The starting design is a nanobody (VHH) that sits with all three CDR loops against a calcium-binding protein from Nostocales, covering several strands and a neighbouring loop.

Target sequence: MGWYYYLDDRLHFPFQAKWISRKRPEGRDVEVIEMSPEDDCLHDMFVEVRYQEGTVDDIFSARLSEINPIDVNEETAEAVADWHYWVAQGYEF

Starting nanobody: QLQLVESGGGLVQAGGSMRLSCAASRNVRFMLMGWHRQAPGKQRELVAKISSRYTSYADSVKGRFTISRDNTKNTVYLQMNSLKVEDTAVYYCAAFDPSQEEQYWGQGTQVTVSS

Predicted complex (target, then binder):
């Protein structure tokens, strides 16, 4: 399974996104900067995001399944959607 | 419900070294971790912080202090070298969870640097 390399190849960084989770369904605006290191993506796909709210301005690792791109090119949109679809099907990678 | 427990503080001579540890009660892999300090009569100040890939330091400690983390042990470290009397303070471990937007603090550990 080459999901990490597929995503790393296809995502055009940086891009803007909403970081959405169960506890934060409206999401927060973030900038997605790069894939997290491959060693951190053994069981899930993670990206590095710049998060700026209140006094916090820093980079965090976020699950790609929680990232909704905003106004991105077609290649980036398709790659993220492919991952979301794969996760939604319940497949392991 | 995150507990942070600092250890490693104590008395050290100026020019010496000391390593602080911060043990977290659960997984902090995706949080912003940091060390702050508060000297008597002063406001608490950020000393160092570490996210997934990047570190940042207060100017007063650059080149002397190093923050690191071991996510397998849920532990964050502060290596303090070339200690100065002005480094004397209570040092607090901090964690920020961006998914819950929650800030957590430890109880603090005293570091005293004697001349």
């Amino acid at each position: 399974m080459g999901w990490y390399y597929y995503l790393d190849d296809r995502l055009h960084f940086p891009f803007q996104a909403k970081w959405i989770s169960r506890k934060r369904p409206e999401g927060r605006d973030v900038e997605v900067i790069e894939m997290s290191p491959e060693d951190d993506c053994l069981h899930d796909m993670f990206v590095e995001v710049r998060y700026q709210e209140g006094t916090v301005d820093d980079i965090f690792s976020a699950r790609l399944s929680e990232i909704n791109p905003i106004d991105v090119n077609e290649e980036t949109a398709e790659a993220v959607a492919d991952w979301h679809y794969w996760v939604a099907q319940g497949y392991e990678f | 419900q995150l507990q942070l427990v600092e250890s490693g503080g104590g008395l050290v001579q100026a020019g010496g070294s000391m390593r602080l540890s911060c043990a977290a009660s659960r997984n902090v892999r995706f949080m912003l971790m940091g060390w702050h300090r508060q000297a008597p009569g002063k406001q608490r100040e950020l000393v160092a912080k570490i996210s997934s890939r990047y570190t940042s330091y207060a100017d007063s400690v650059k080149g002397r202090f190093t923050i690191s983390r071991d996510n397998t042990k849920n532990t964050v470290y502060l290596q303090m070298n070339s200690l100065k009397v002005e480094d004397t303070a209570v040092y607090y471990c901090a964690a920020f969870d961006p998914s819950q937007e929650e800030q957590y603090w430890g109880q603090g550990t005293q570091v005293t640097v004697s001349s």

Numbering runs sequentially along each chain, not by an antibody scheme. In CDR1, F30 rests on target F46 and S61, and L32 on target D58 and F60. CDR2 meets an acidic stretch, where binder K49 forms a salt bridge with target D58, and binder S51, S52 and Y54 supply hydrogen bonds. In CDR3, F96 and P98 cover a largely aromatic patch, while E101 pairs with target R24 and R28. These structures and all the effects on binding are plausible, but computed rather than measured.

Trial 1 makes the replacement F96W, and the ranking is essentially unchanged. Phenylalanine lies against target Y51 and V56, whereas tryptophan lies against target W19 and F60. One hydrophobic contact seems to be traded for a comparable one, and the starting sequence remains the working design.

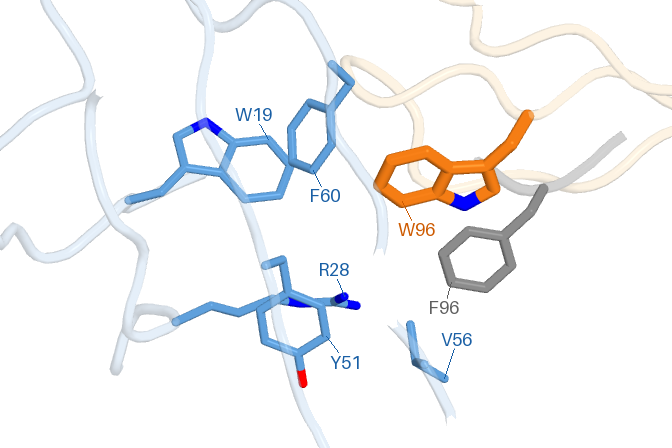
F96W, with the old side chain in gray, the new one in orange, and target W19, Y51, V56 and F60 in blue. Dashes in these pictures mark polar contacts in a single prediction; some don't hold up in repeat predictions, and the text doesn't count them.

In trial 2, L32H ranks far lower. Leucine fits against target D58 and F60, but the histidine variant cannot be placed reliably. A rigid, polar ring may suit this space less well than a chain that can bend.

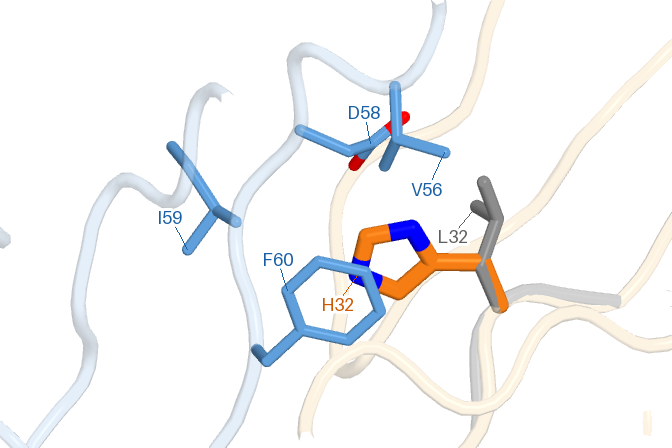
L32H, laid onto the earlier pose, near target D58, I59 and F60.

Trial 3, S51I, is predicted to diminish binding. The serine hydrogen-bonds to target D58 and the backbone of target I59. Isoleucine is bulkier and has no hydroxyl, a likely explanation, although there is no dependable structure to check it against.

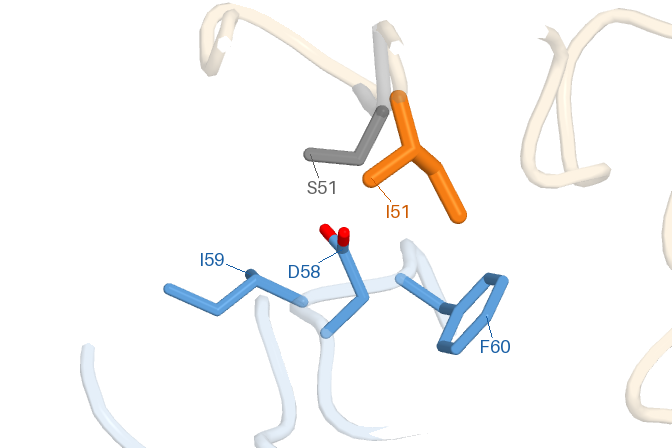
S51I, laid onto the earlier pose, beside target D58, I59 and F60.

Trial 4 combines S52R, R53F and P98T, and computed binding goes down sharply. In the working design, S52 hydrogen-bonds to target E48 and S61, R53 leans on target P37, and P98 meets target W19, Y51 and F60. The variant's placement is uncertain, and no single replacement can be blamed.

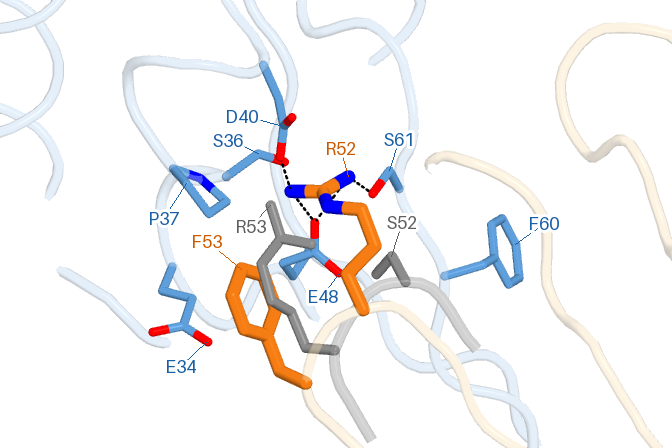
S52R and R53F, with target E34, P37, E48 and S61.

With Y54T, trial 5 ranks higher. Tyrosine hydrogen-bonds to target E34 and covers target I59, while threonine only grazes target D58 and I59. Nearby, however, binder S52 gains a backbone-to-backbone hydrogen bond with target I59 and contact with target F60. The smaller residue may let CDR2 settle against the strand. T54 enters the working design.

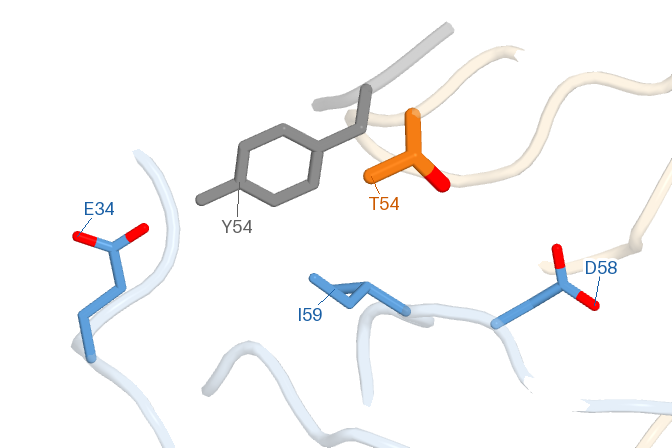
Y54T, with target E34, D58 and I59.

Trial 6, E101Y, is far inferior by the score. Glutamate forms salt bridges with target R24 and R28 and a hydrogen bond with target Y51. Tyrosine still touches both arginines and hydrogen-bonds to R28, but it is neutral. Contact alone apparently cannot replace charge pairing at this basic patch.

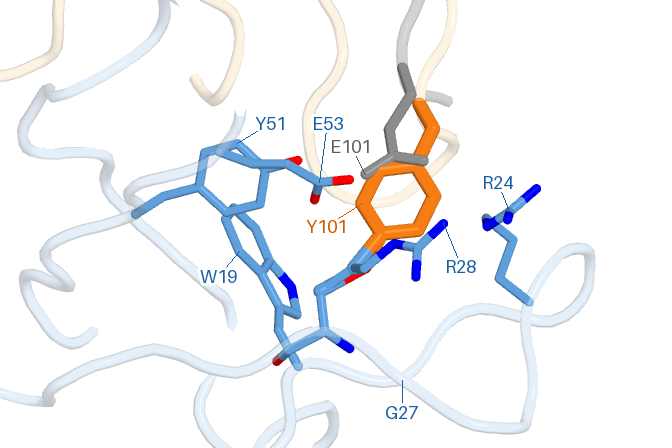
E101Y, with target R24, R28 and Y51.

In trial 7, L32M is expected to hurt binding. Methionine keeps leucine's contact with target F60 but no longer lies against target D58, which now hydrogen-bonds to binder S51 and T54. Those new bonds may not repay the loss of leucine's fit.

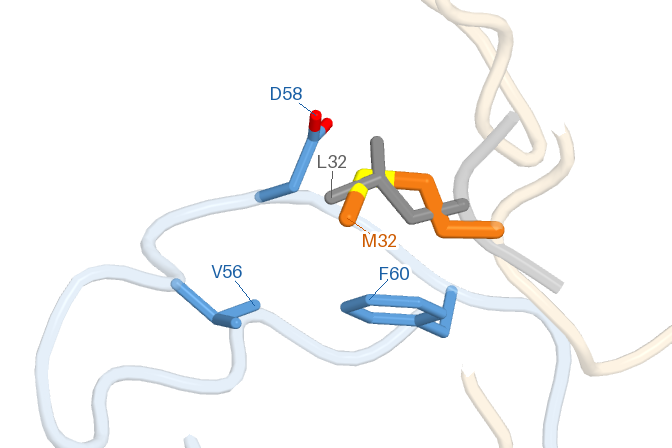
L32M, with target V56, D58 and F60.

Trial 8 joins M31T, T54M and E101Y, and ranks much lower. Binder M31 and T54 only brush the target, whereas E101 carries the salt bridges. No reliable pose emerges. Given trial 6, losing the glutamate could be enough, though the other replacements may contribute.

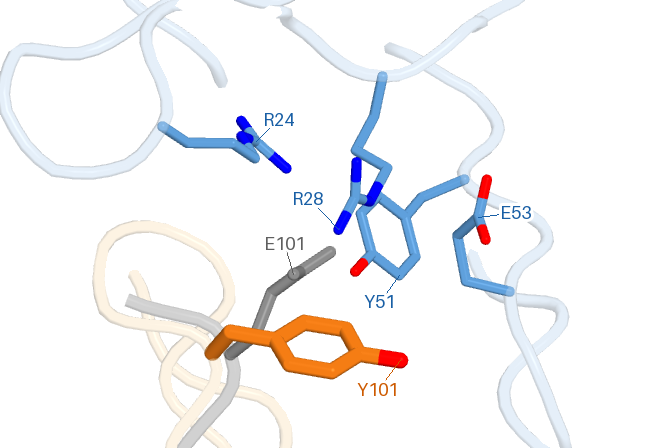
E101Y, laid onto the earlier pose, near target R24, R28, Y51 and E53.

Trial 9, Q100D, is predicted to boost binding. Both residues lie against target K23, so the contacts do not explain the gain. Added negative charge near target K23 and R24 plausibly improves attraction even without a defined salt bridge. The working design now carries T54 and D100.

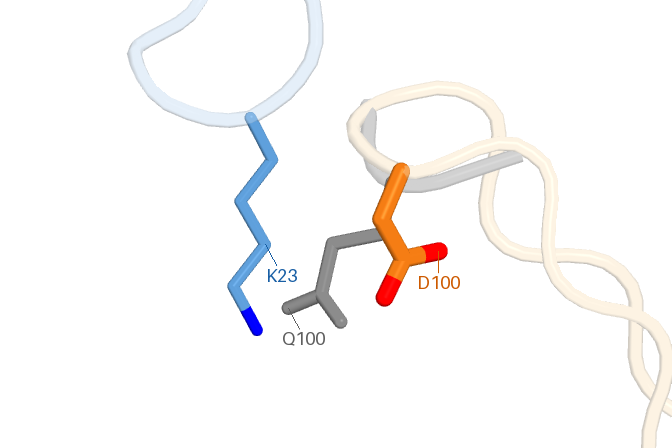
Q100D beside target K23.

Trial 10 introduces F30H, and computed binding goes down. Phenylalanine sits against target F46 and S61. Histidine loses F46 and only skims target F60 and S61, and binder S52 loses its hydrogen bond to target S61. The site seems to prefer the larger, more hydrophobic ring.

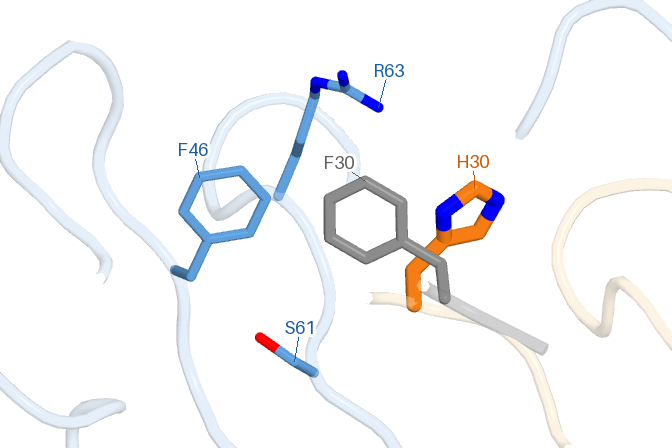
F30H, with target F46, S61 and R63.

In trial 11, P98A is inferior by the score. Alanine retains proline's contacts with target W19, Y51 and F60 and its backbone hydrogen bond to target R24, so local contacts offer little explanation. Farther off, binder S52 loses its hold on target F60 and S61, suggesting that a change in CDR3 can alter how CDR2 sits.

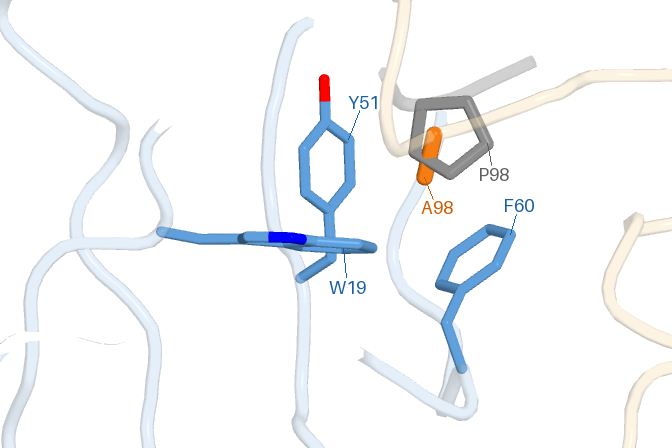
P98A, with target W19, Y51 and F60.

Trial 12 combines F30H, L32Q and P98A, and ranks far lower. Glutamine hydrogen-bonds to target D58 and keeps leucine's contact with target F60. However, binder H30 leaves target F46, and both A98 and F96 of the binder lose target Y51. Thinner aromatic packing is a likely cost, but the glutamine's own effect cannot be separated out.

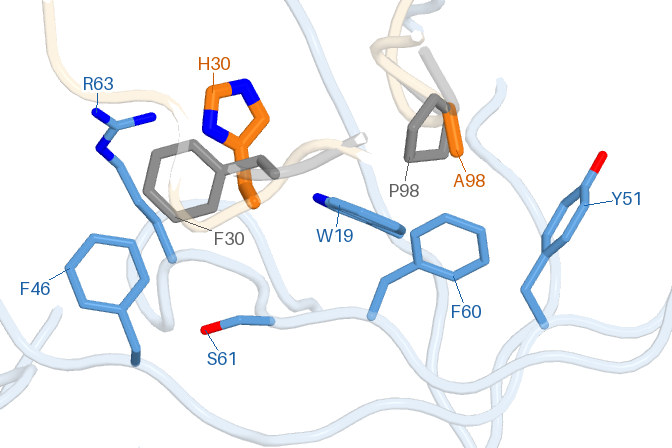
P98A and F30H, with target W19, F46, Y51 and F60.

Trial 13 restores tyrosine through T54Y, which is expected to hurt binding greatly. Threonine has no stable contact, while tyrosine reaches target I33, E34, E48 and I59 and hydrogen-bonds to E34. Yet the pose shifts: binder F30 loses target S61, binder L32 loses target F60, and binder S52 loses its backbone bond to target I59. In this sequence, accommodating the ring seems to cost more than it returns.

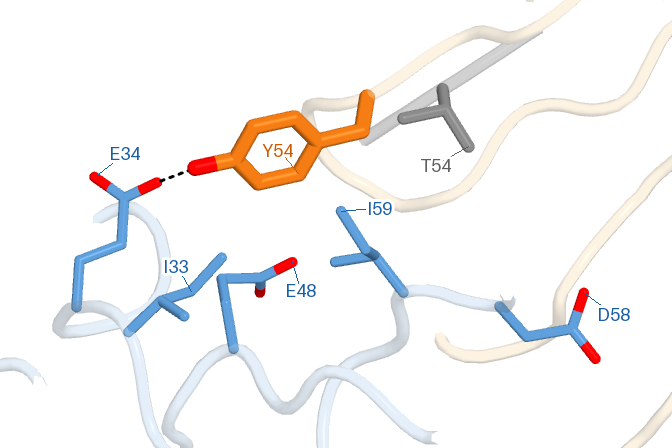
T54Y, with target I33, E34, E48 and I59.

In trial 14, F30H, T54Y and P98A together are predicted to diminish binding. In a shifted pose, histidine touches target F46, tyrosine hydrogen-bonds to target E34, and alanine keeps target W19 and F60 but not Y51. Binder L32 loses target D58, and binder S51 and S52 lose hydrogen bonds to target I59 and E48, respectively. These losses may outweigh the new contacts.

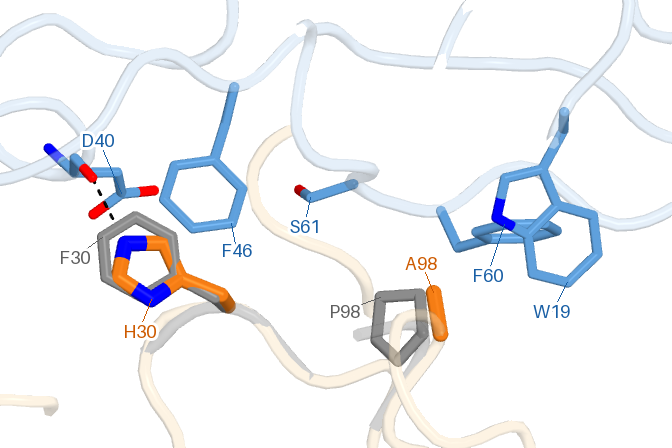
P98A and F30H, with the old binder laid onto the new pose, near target W19, F46 and F60.

Trial 15 combines L32Q, T54Y and P98A, and is superior by the score. The pose shifts again. Where leucine offered only packing, glutamine hydrogen-bonds to target D58 and the I59 backbone while still touching target F60. Tyrosine bonds to target E34 and lies along target E48 and I59. Alanine fits against target W19, F60 and A62, and its backbone bond moves from target R24 to W19.

T54Y and P98A each rank lower alone, so these effects are not additive. Glutamine may secure the shifted pose in a way leucine cannot, but it is never tested alone, and trial 12 shows that it is no guarantee. The credit belongs to the combination, and all three join D100 in the working design.

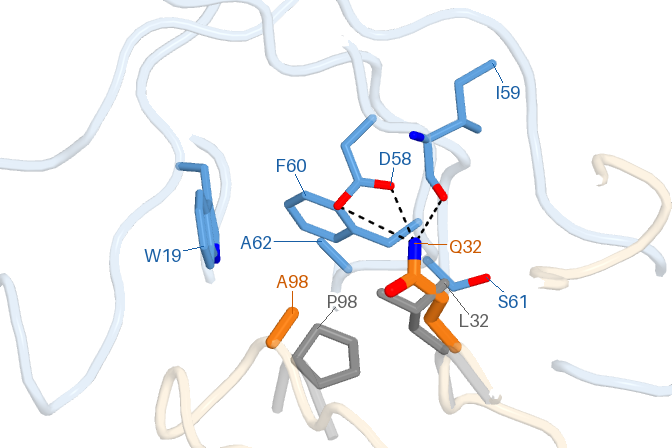
P98A and L32Q, with the old binder laid onto the new pose, near target W19, D58, I59 and F60.

Trial 16 brings in F30Y, S99E and E101D, and computed binding goes down steeply. In the working design, F30 touches target F46, S99 hydrogen-bonds to target R22, R63 and E66, and E101 engages target W19, S21, K23 and R28. The variant has no trustworthy pose. Glutamate at 99 could repel target E66, and aspartate at 101 could fall short of its partners.

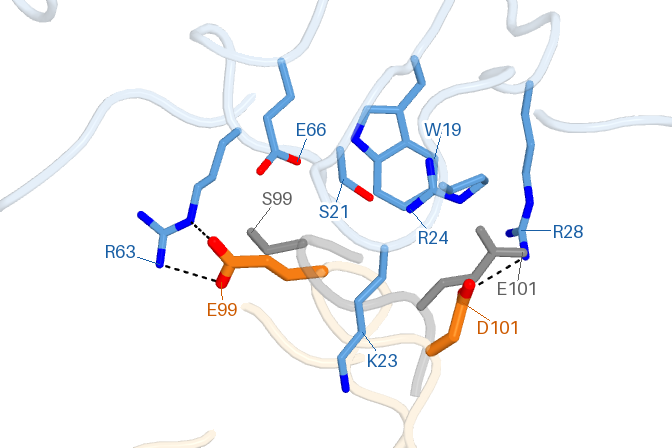
E101D and S99E, with target S21, K23, R28, R63 and E66.

In trial 17, the set F30Y, K49N and S52G ranks lower. Tyrosine preserves the contact with target F46, but asparagine gives up lysine's salt bridge to target D58, and glycine hardly reaches target E48, where serine rested. Binder R29 also loses its salt bridge to target D40. Weaker charge pairing is a reasonable inference, though no replacement is isolated.

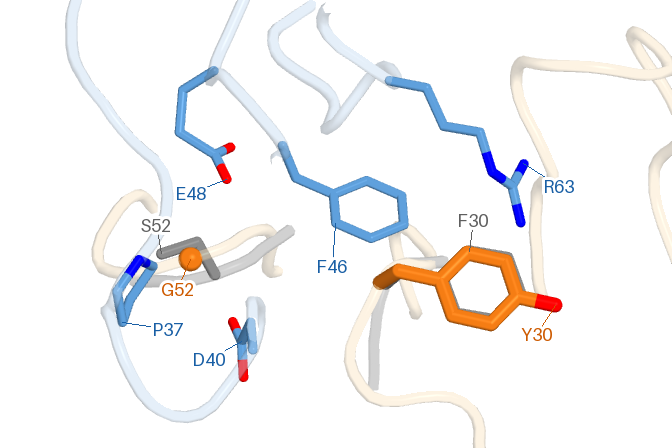
F30Y and S52G, with target P37, D40, F46 and E48.

Trial 18 makes E101D alone, which is predicted to diminish binding severely. Aspartate forms a salt bridge with target R24 in place of glutamate's network with target W19, S21, K23 and R28. Binder A98 and S99 also lose backbone bonds to target W19 and R22. The charge is unchanged, so the reach of one extra methylene appears to matter.

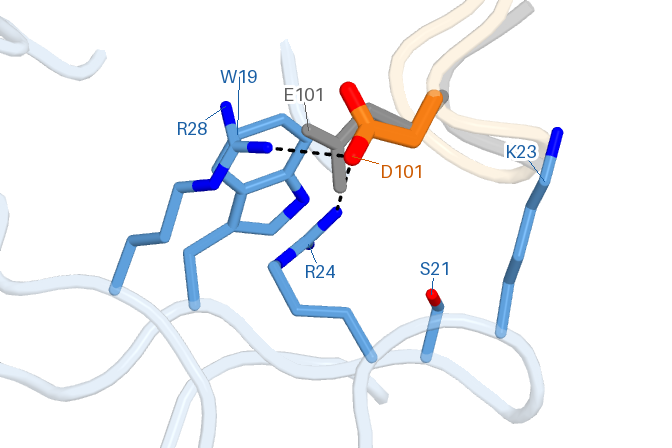
E101D, with target W19, S21, K23, R24 and R28.

Trial 19, S56D, is inferior by the score. Neither residue makes a lasting contact with the target, so there is no direct explanation. Binder F96 and A98 loosen their hold on target W19, and extra negative charge in CDR2 may be unfavorable near the acidic strands.

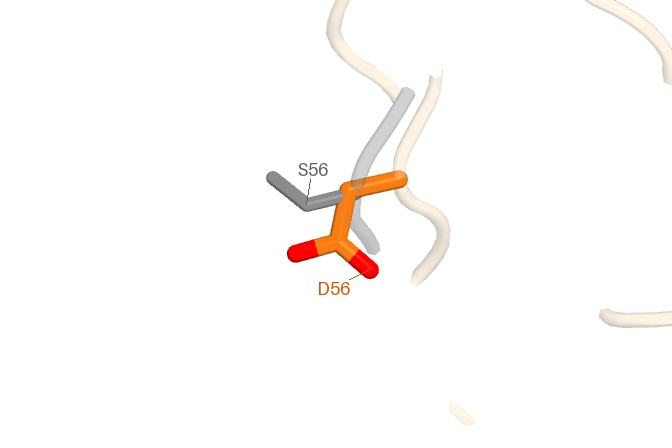
S56D, with no target residue close enough to be drawn.

The best design overall is that of trial 15, which ranks far higher than the start. It differs by L32Q, P98A and Q100D, with position 54 back at tyrosine.

Final nanobody: QLQLVESGGGLVQAGGSMRLSCAASRNVRFMQMGWHRQAPGKQRELVAKISSRYTSYADSVKGRFTISRDNTKNTVYLQMNSLKVEDTAVYYCAAFDASDEEQYWGQGTQVTVSS

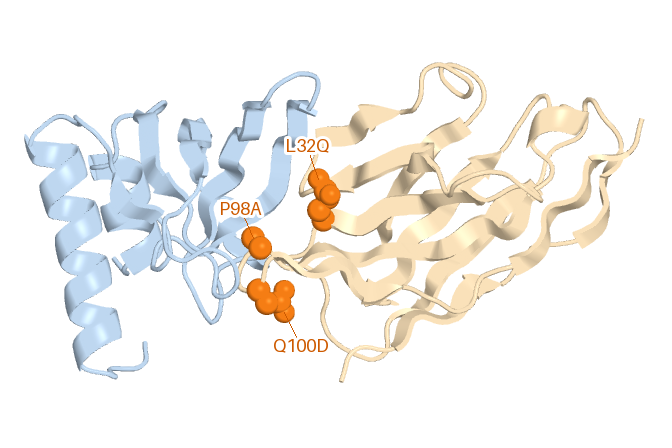
The whole final complex, with the target in pale blue, the binder in pale orange, and side chains that differ from the start as orange spheres.

For this target, the predictions favor a binder that matches two oppositely charged regions and covers the aromatic residues. The basic region, target K23, R24 and R28, wants an acidic CDR3, with aspartate at 100, glutamate at 102 and, above all, glutamate at 101. Target D40, D58 and E34 are met by the binder's basic R29, K49 and R53. Phenylalanine at binder position 30 covers target F46, and an aromatic ring at 96 covers target W19 and F60. Small polar serines suit binder positions 51, 52 and 99, while Q32, Y54 and A98 are favored as a set.

The predictions argue against shortening or neutralizing binder E101, histidine at 30 or 32, methionine at 32, hydrophobic bulk at 51 and an acid at 56. They also favor judging positions 32, 54 and 98 together, since the side chain that suits one appears to depend on the pose that all three produce.